Biochemist: The target is an acyl carrier protein from Actinomycetes, with this sequence: MPVADRLHSVFVTALELVPDDDVEHLQHRDHPRWDSLGHLALVVAIEDEFEVELTSDQLIGISSFAAALSTLRELGVRD

The starting minibinder is: SELNEKIKRLKERIKYLEIAVPEQFPPSSDAAKEIYSAIADAKAILEAADDLVGESSEDDEDLGEFTEEILKEVRSRMKNIIKMMKAAKKKLQ

The two are predicted to dock like this:
């Protein structure tokens, strides 16, 4: 299963999104569900799904779906 | 060391949890008090692990394995705290 599809599912579940939410255009702190609690839940869910450990800089840097995907690719996560 | 890096990351995650509580709940609310108590428990366990690593030789494989299990427990507790916060937030809706 493609990394982007797995990550999309992680975003939907961790942030409790609805079908109308546009995951690829979400921004941290712009969407009501992507607040500080949602962010931490998302980071933990990403680490569990992809079996990675994110640094604090990486945690802060994941401000969008594209940023999260880029971070995973930098960590060597591939399709 | 790898254990020191894991402890550092968990300490930073606990700080994020502590910051998130007042953003989600009134500080004197029953929800905030219960959540802070759970955070304090996880923090105490993490501090014990930090002390063990600080006093031990890196060559002690049994202590390293024991410490890893403690860090897994801290991470599990943090996941449960996130679940507690989400559940409490829905109750305020």
């Amino acid at each position: 299963m493609p990394v982007a599809d797995r990550l999309h599912s992680v975003f939907v579940t961790a942030l409790e999104l609805v079908p109308d939410d546009d995951v690829e255009h979400l921004q941290h702190r712009d969407h009501p569900r992507w607040d500080s609690l949602g962010h931490l839940a998302l980071v933990v869910a990403i680490e569990d799904e992809f079996e990675v450990e994110l640094t604090s800089d990486q945690l802060i840097g994941i401000s969008s779906f594209a940023a999260a995907l880029s971070t995973l690719r930098e960590l060597g996560v591939r399709d | 060391s790898e254990l020191n890096e894991k402890i550092k990351r968990l300490k930073e995650r606990i700080k994020y949890l502590e910051i998130a509580v007042p953003e989600q709940f009134p500080p004197s609310s029953d929800a905030a008090k219960e959540i802070y108590s759970a955070i304090a428990d996880a923090k105490a366990i993490l501090e014990a692990a930090d002390d063990l690593v600080g006093e031990s030789s890196e060559d002690d494989e049994d202590l390293g394995e024991f410490t890893e299990e403690i860090l897994k427990e801290v991470r599990s507790r943090m996941k449960n705290i996130i679940k507690m916060m989400k559940a409490a937030k829905k109750k305020l809706q």

Structural biologist: All structures and binding effects here are model predictions, so experiments might show something different.

Biochemist: What does Lys6Trp/Ala20Lys/Arg75Lys do to the binder?

Structural biologist: It is predicted to be damaging. On the binder's first helix, Trp6 gains a hydrogen bond and packing with target Glu53, but Lys20 hardly reaches target Ser36, where alanine rested. On the third helix, Lys75 keeps the salt bridges to target Glu47 and Asp48 and adds Glu53. Meanwhile, binder Arg9 loses its bridge to Glu53, and binder Arg13 and Tyr16 leave target Leu59. Those losses may outweigh the gains, though no single mutation can be blamed.

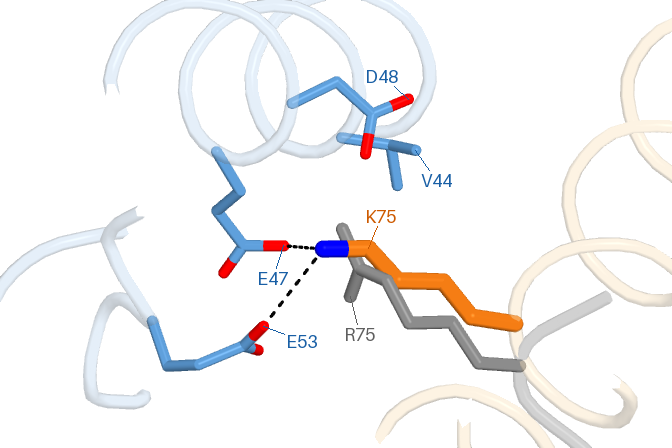
Arg75Lys near target Glu47, Asp48 and Glu53, with the old side chain gray, the new one orange and target residues blue. Each close-up shows one of several predicted models, with close polar atoms joined by dashes; the text follows the consensus of the predictions, so the two can differ.

Biochemist: How about Lys86Arg?

Structural biologist: It is tolerated, with about the same score. Either side chain hydrogen-bonds from the third helix to the backbone of target Ala14. Arginine also lies against target Glu16 and Leu37, to no evident benefit. The starting design remains the current lead.

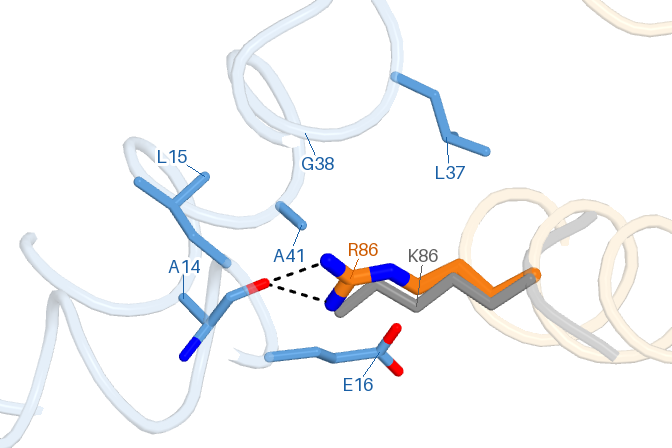
Lys86Arg beside target Ala14, Glu16 and Leu37.

Biochemist: And Tyr16Met/Arg75Lys/Lys86Gln?

Structural biologist: The prediction is essentially unchanged. Met16 covers target Leu40 and Leu59 as tyrosine did, and Lys75 keeps target Glu47 while losing Asp48. Gln86 preserves the hydrogen bond to target Ala14 and touches Leu37, suggesting that this bond needs no positive charge. The mutations are not kept.

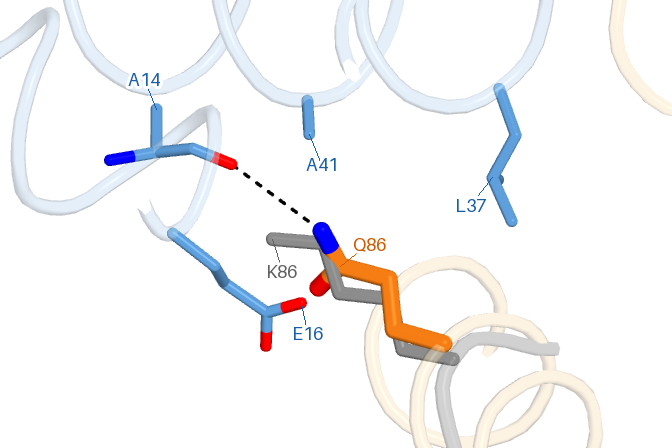
Lys86Gln with target Ala14, Glu16 and Leu37.

Biochemist: What happens with Tyr16Phe/Ile82Ser/Lys90Arg?

Structural biologist: That variant is far inferior by the score. Phe16 still meets target Leu40 and Leu59, and Arg90 still pairs with target Glu16. However, Ile82 on the third helix sat against target Leu40 and Ala41, and the small, polar serine makes no lasting contact. I suspect that lost hydrophobic packing, although the mutations come together.

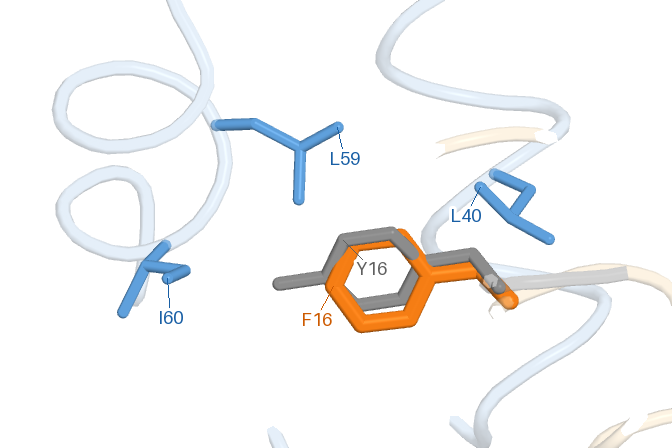
Tyr16Phe against target Leu40, Leu59 and Ile60.

Biochemist: What about Arg13Ile alone?

Structural biologist: It is predicted to be tolerated, without improving on the current lead. Arginine bridged to target Glu47 and hydrogen-bonded to the Leu54 backbone. Isoleucine gives up both, keeps target Leu59 and adds Leu40, while binder Arg9 picks up Glu47. Nonpolar packing and a replacement salt bridge plausibly offset the losses.

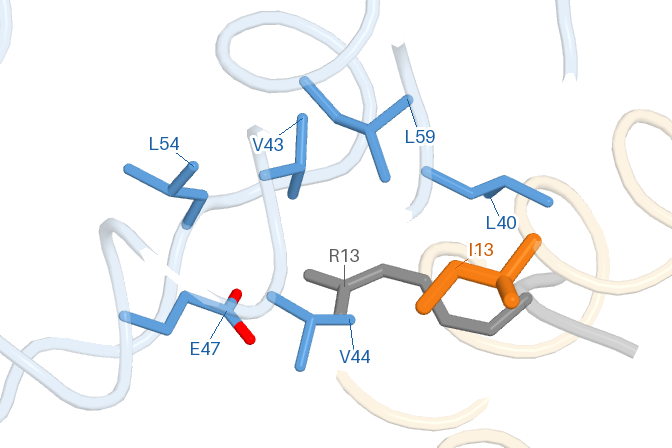
Arg13Ile among target Leu40, Glu47, Leu54 and Leu59.

Biochemist: How does Leu17Trp fare?

Structural biologist: It is inferior by the score. Leucine on the first helix contacts target Leu40; tryptophan retains that and reaches Val44, while binder Gln24 gains a hydrogen bond to target Ser36. The contacts don't explain the decline, though the bulky ring may fit poorly.

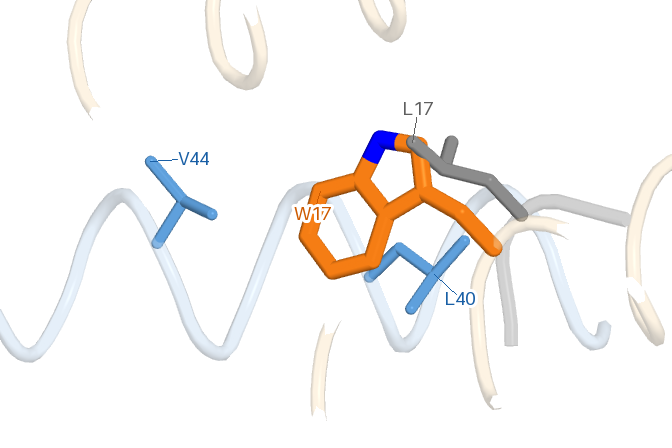
Lys-free close-up of Leu17Trp beside target Leu40 and Val44.

Biochemist: And Ile82Gly?

Structural biologist: The model predicts it to be severely damaging. Glycine has no side chain to cover target Leu40 and Ala41, and it also tends to destabilize helices. This isolates position 82 and, together with the serine variant, suggests that it needs a substantial hydrophobic side chain.

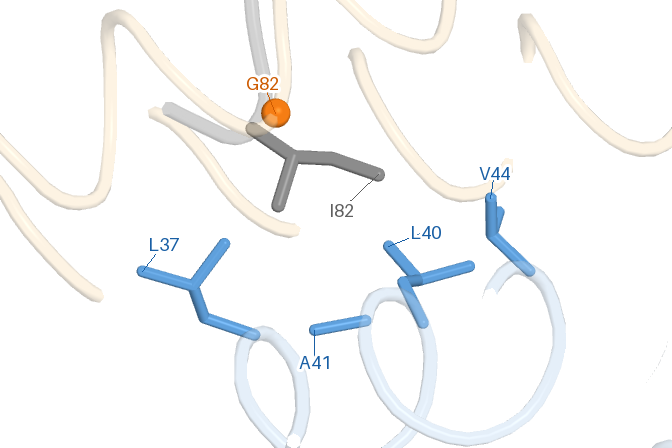
Ile82Gly facing target Leu37, Leu40, Ala41 and Val44.

Biochemist: What comes of Arg13Trp/Glu23Asn/Lys79His?

Structural biologist: A far inferior score. Trp13 lies against target Val43, Val44 and Leu59 but loses arginine's polar contacts. Asn23 drops the hydrogen bond to target Ser36. His79 stays on target Val44, with a hydrogen bond to Asp48 replacing lysine's salt bridge. Weakening several polar contacts at once may be the cost.

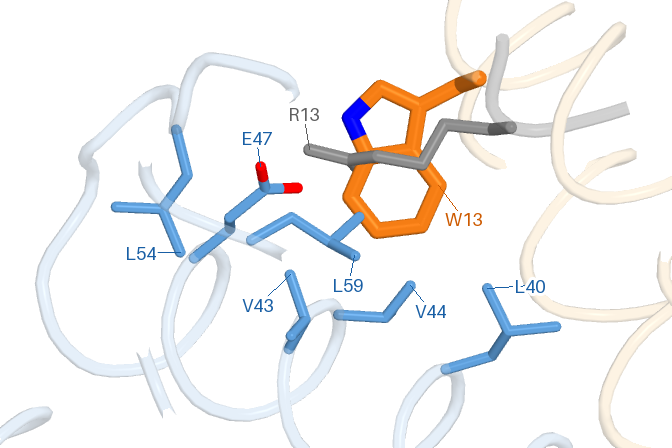
Arg13Trp near target Val43, Val44, Glu47 and Leu59.

Biochemist: What about Leu17Pro/Glu23Lys/Lys86Tyr?

Structural biologist: It is predicted to be severely damaging. The model cannot place this binder reliably, so its contacts are unknown. The original residues touched target Leu40, Ser36 and Ala14, respectively. Proline could disrupt the first helix because it lacks the backbone hydrogen-bond donor, but that is only an inference.

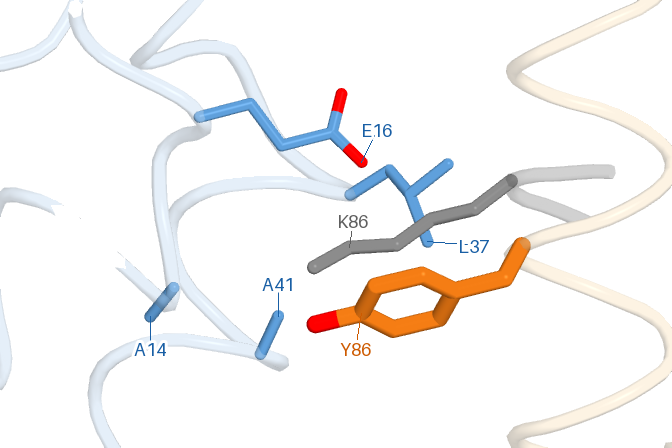
Lys86Tyr near target Ala14, Glu16 and Leu37, with the variant laid onto the earlier design's pose.

Biochemist: How does Arg9Ala compare?

Structural biologist: It is predicted to be advantageous and becomes the current lead. The salt bridge to target Glu53 goes, and alanine rests against target Thr55. Binder Lys8, Glu12 and Arg13 gain packing on target Ser56, Ile60 and Leu40, respectively, although hydrogen bonds to Ser56 and Leu54 and the bridge to Glu16 disappear. A small side chain may let the first helix settle more snugly.

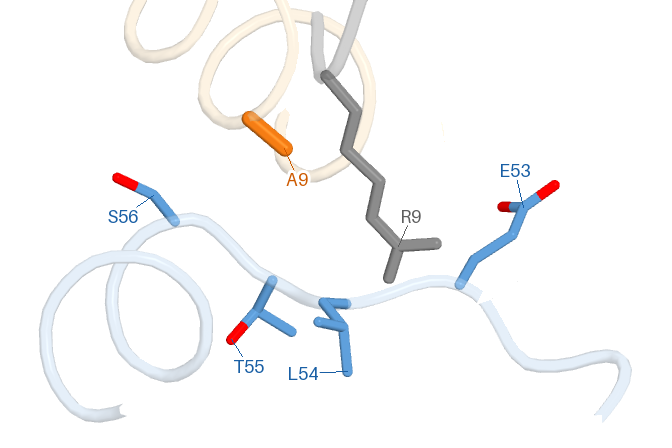
Arg9Ala beside target Glu53, Thr55 and Ser56.

Biochemist: On that background, what does Lys8Ala/Glu12Gln/Arg13Trp do?

Structural biologist: It is inferior by the score. Ala8 scarcely reaches target Ser56, while Gln12 keeps Ile60 and adds Leu59. Trp13 spreads over target Leu40, Val43, Val44 and Leu59 but forfeits the Glu47 bridge, and binder Lys86 loses its bond to target Ala14. Broader hydrophobic coverage apparently fails to compensate.

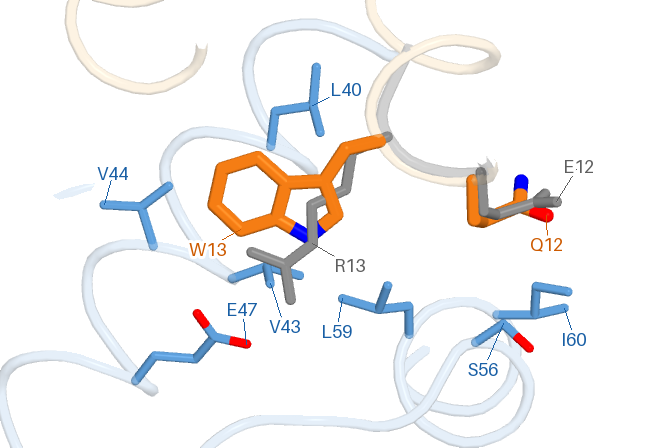
Arg13Trp and Glu12Gln with target Leu40, Val44, Glu47, Leu59 and Ile60.

Biochemist: And Ala9Val?

Structural biologist: That is predicted to be damaging. Valine still touches target Thr55, and binder Arg13 regains its bond to the Leu54 backbone, but binder Lys8, Glu12 and Arg13 lose packing on target Ser56, Ile60 and Leu59. The branched side chain probably holds the helix away, consistent with alanine helping through its small size.

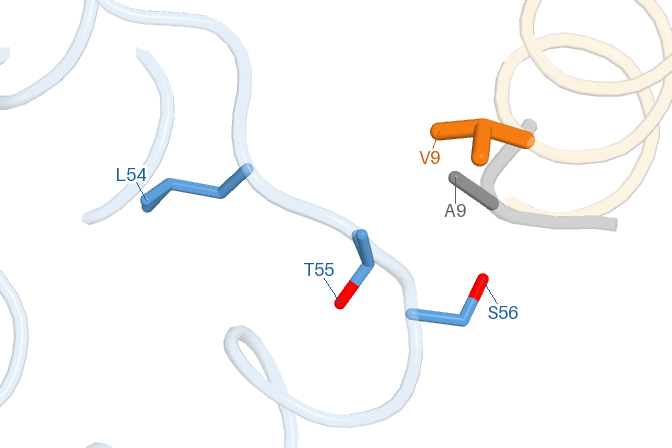
Ala9Val next to target Leu54, Thr55 and Ser56.

Biochemist: What is the result for Ala9His/Glu12Leu/Arg13Glu?

Structural biologist: By the score, it is inferior. His9 hydrogen-bonds to target Glu47 and the Leu54 backbone, and Leu12 meets Ser56 and Leu59 instead of Ile60. Glu13 puts a negative charge beside target Glu47, where arginine formed a salt bridge. Repulsion is a plausible contributor, as is renewed bulk at position 9.

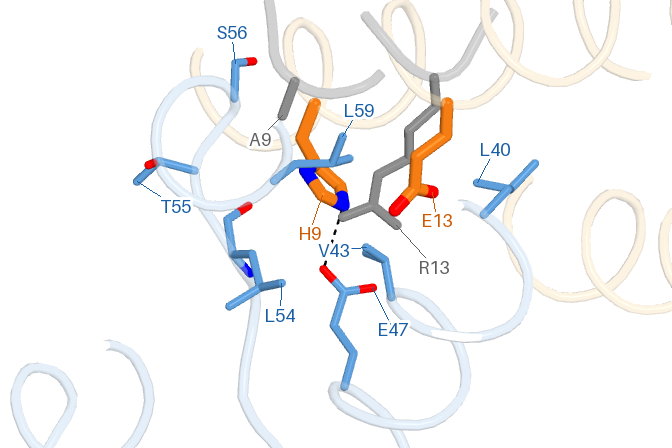
Arg13Glu and Ala9His near target Leu40, Glu47, Leu54 and Thr55.

Biochemist: How about Lys90Arg alone?

Structural biologist: It is tolerated, leaving the prediction about level. Near the end of the third helix, both side chains only graze target Glu16, so there seems little to gain or lose. The current lead still carries just Arg9Ala.

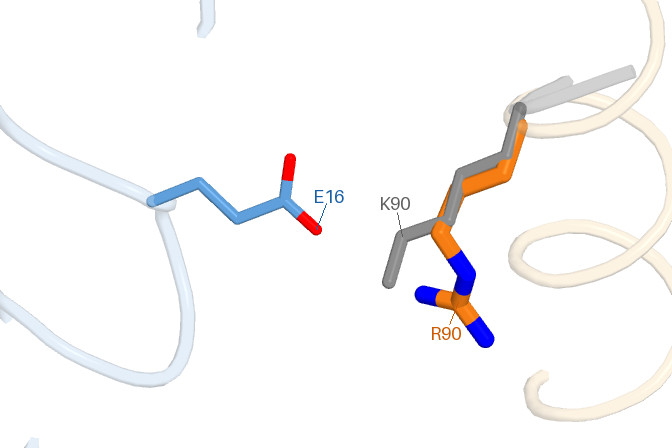
Lys90Arg near target Glu16.

Biochemist: And Glu23Asp/Lys86Arg/Lys90Arg?

Structural biologist: The combination is predicted to be damaging. Arg86 keeps the bond to target Ala14, and Arg90 bridges to Glu16, but the shorter Asp23 loses glutamate's hydrogen bonds to the side chain and backbone of target Ser36. Packing by binder Lys8, Glu12 and Arg13 also recedes. Each arginine was neutral alone, albeit on different backgrounds, which makes Asp23 the likeliest cause.

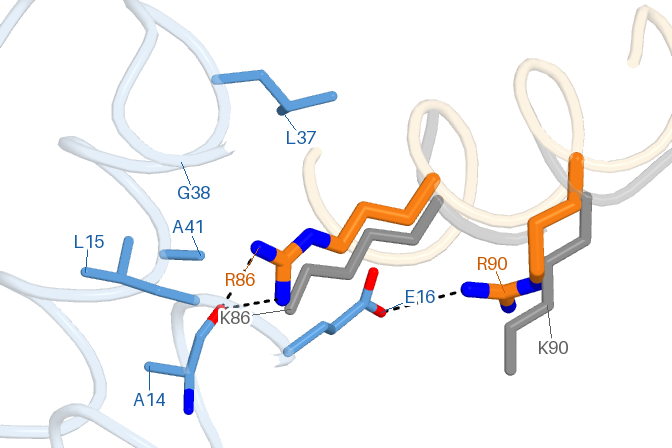
Lys86Arg and Lys90Arg with target Ala14, Glu16 and Leu37.

Biochemist: What does Arg13Val/Tyr16Val/Arg75Tyr give?

Structural biologist: It is far inferior by the score, and no trustworthy binding arrangement emerges. In the current lead, Tyr16 covers target Ser36, His39, Leu40 and Leu59, while Arg13 and Arg75 both pair with target Glu47. Shrinking that cover and removing both charges could undo the interface, and valines also favor helices poorly.

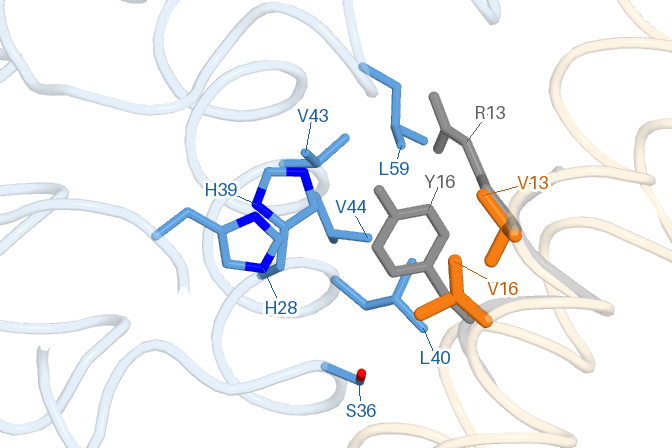
Arg13Val and Tyr16Val near target Ser36, His39, Leu40 and Leu59, with the variant laid onto the earlier design's pose.

Biochemist: What about Arg13Ile/Leu63Ala/Arg75Lys?

Structural biologist: It is superior by the score and becomes the current lead. Ile13 keeps target Leu40 but gives up Leu59 and Glu47. Lys75 retains the Glu47 bridge while losing Glu53. Position 63, on the third helix, has no persistent target contact as either leucine or alanine. The contacts don't account for the gain, and since Arg13Ile was neutral on the starting design, I cannot credit any one mutation.

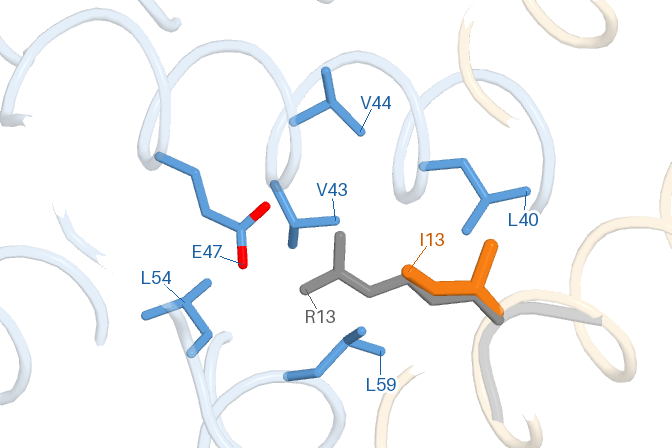
Arg13Ile with target Leu40, Val44, Glu47 and Leu59.

Biochemist: Which design is best overall?

Structural biologist: That last one, carrying Arg9Ala/Arg13Ile/Leu63Ala/Arg75Lys. It is predicted to be far superior to the start, with a confidently modelled interface. Its sequence is: SELNEKIKALKEIIKYLEIAVPEQFPPSSDAAKEIYSAIADAKAILEAADDLVGESSEDDEDAGEFTEEILKEVKSRMKNIIKMMKAAKKKLQ

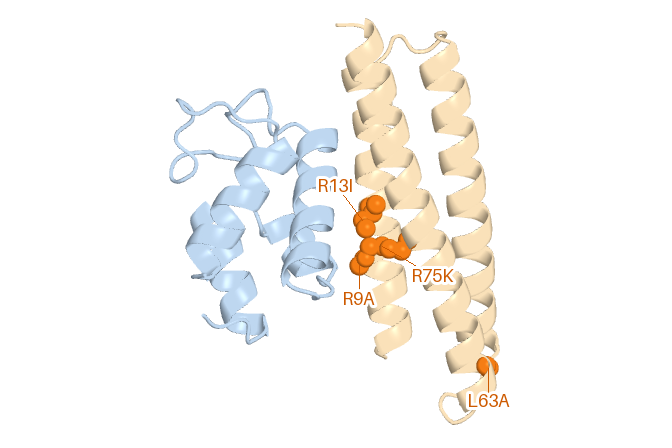
The final complex, with the target pale blue, the binder pale orange and side chains that differ from the start as orange spheres.

Biochemist: So what does this target want from a binder?

Structural biologist: The predictions favor hydrophobic cover over target Leu37, Leu40 and Ala41. Binder Ile82 has the strongest support, joined by Ile13, Tyr16, Leu17, Ala20 and Met85. Position 9 does best as a small alanine against target Thr55. Around that core, the preferred designs keep Glu23 long enough to hydrogen-bond to target Ser36, Gln24 bonded to Asp35, and positive residues at 75 and 79 facing target Glu47 and Asp48. Binder positions 86 and 90 seem more permissive.

The predictions argue against stripping the side chain at 82, enlarging 9 or putting tryptophan at 17. Less certainly, since these came in combinations, they disfavor tryptophan or a negative charge at 13, proline in the first helix, and shortening 16 to valine or 23 to aspartate or asparagine.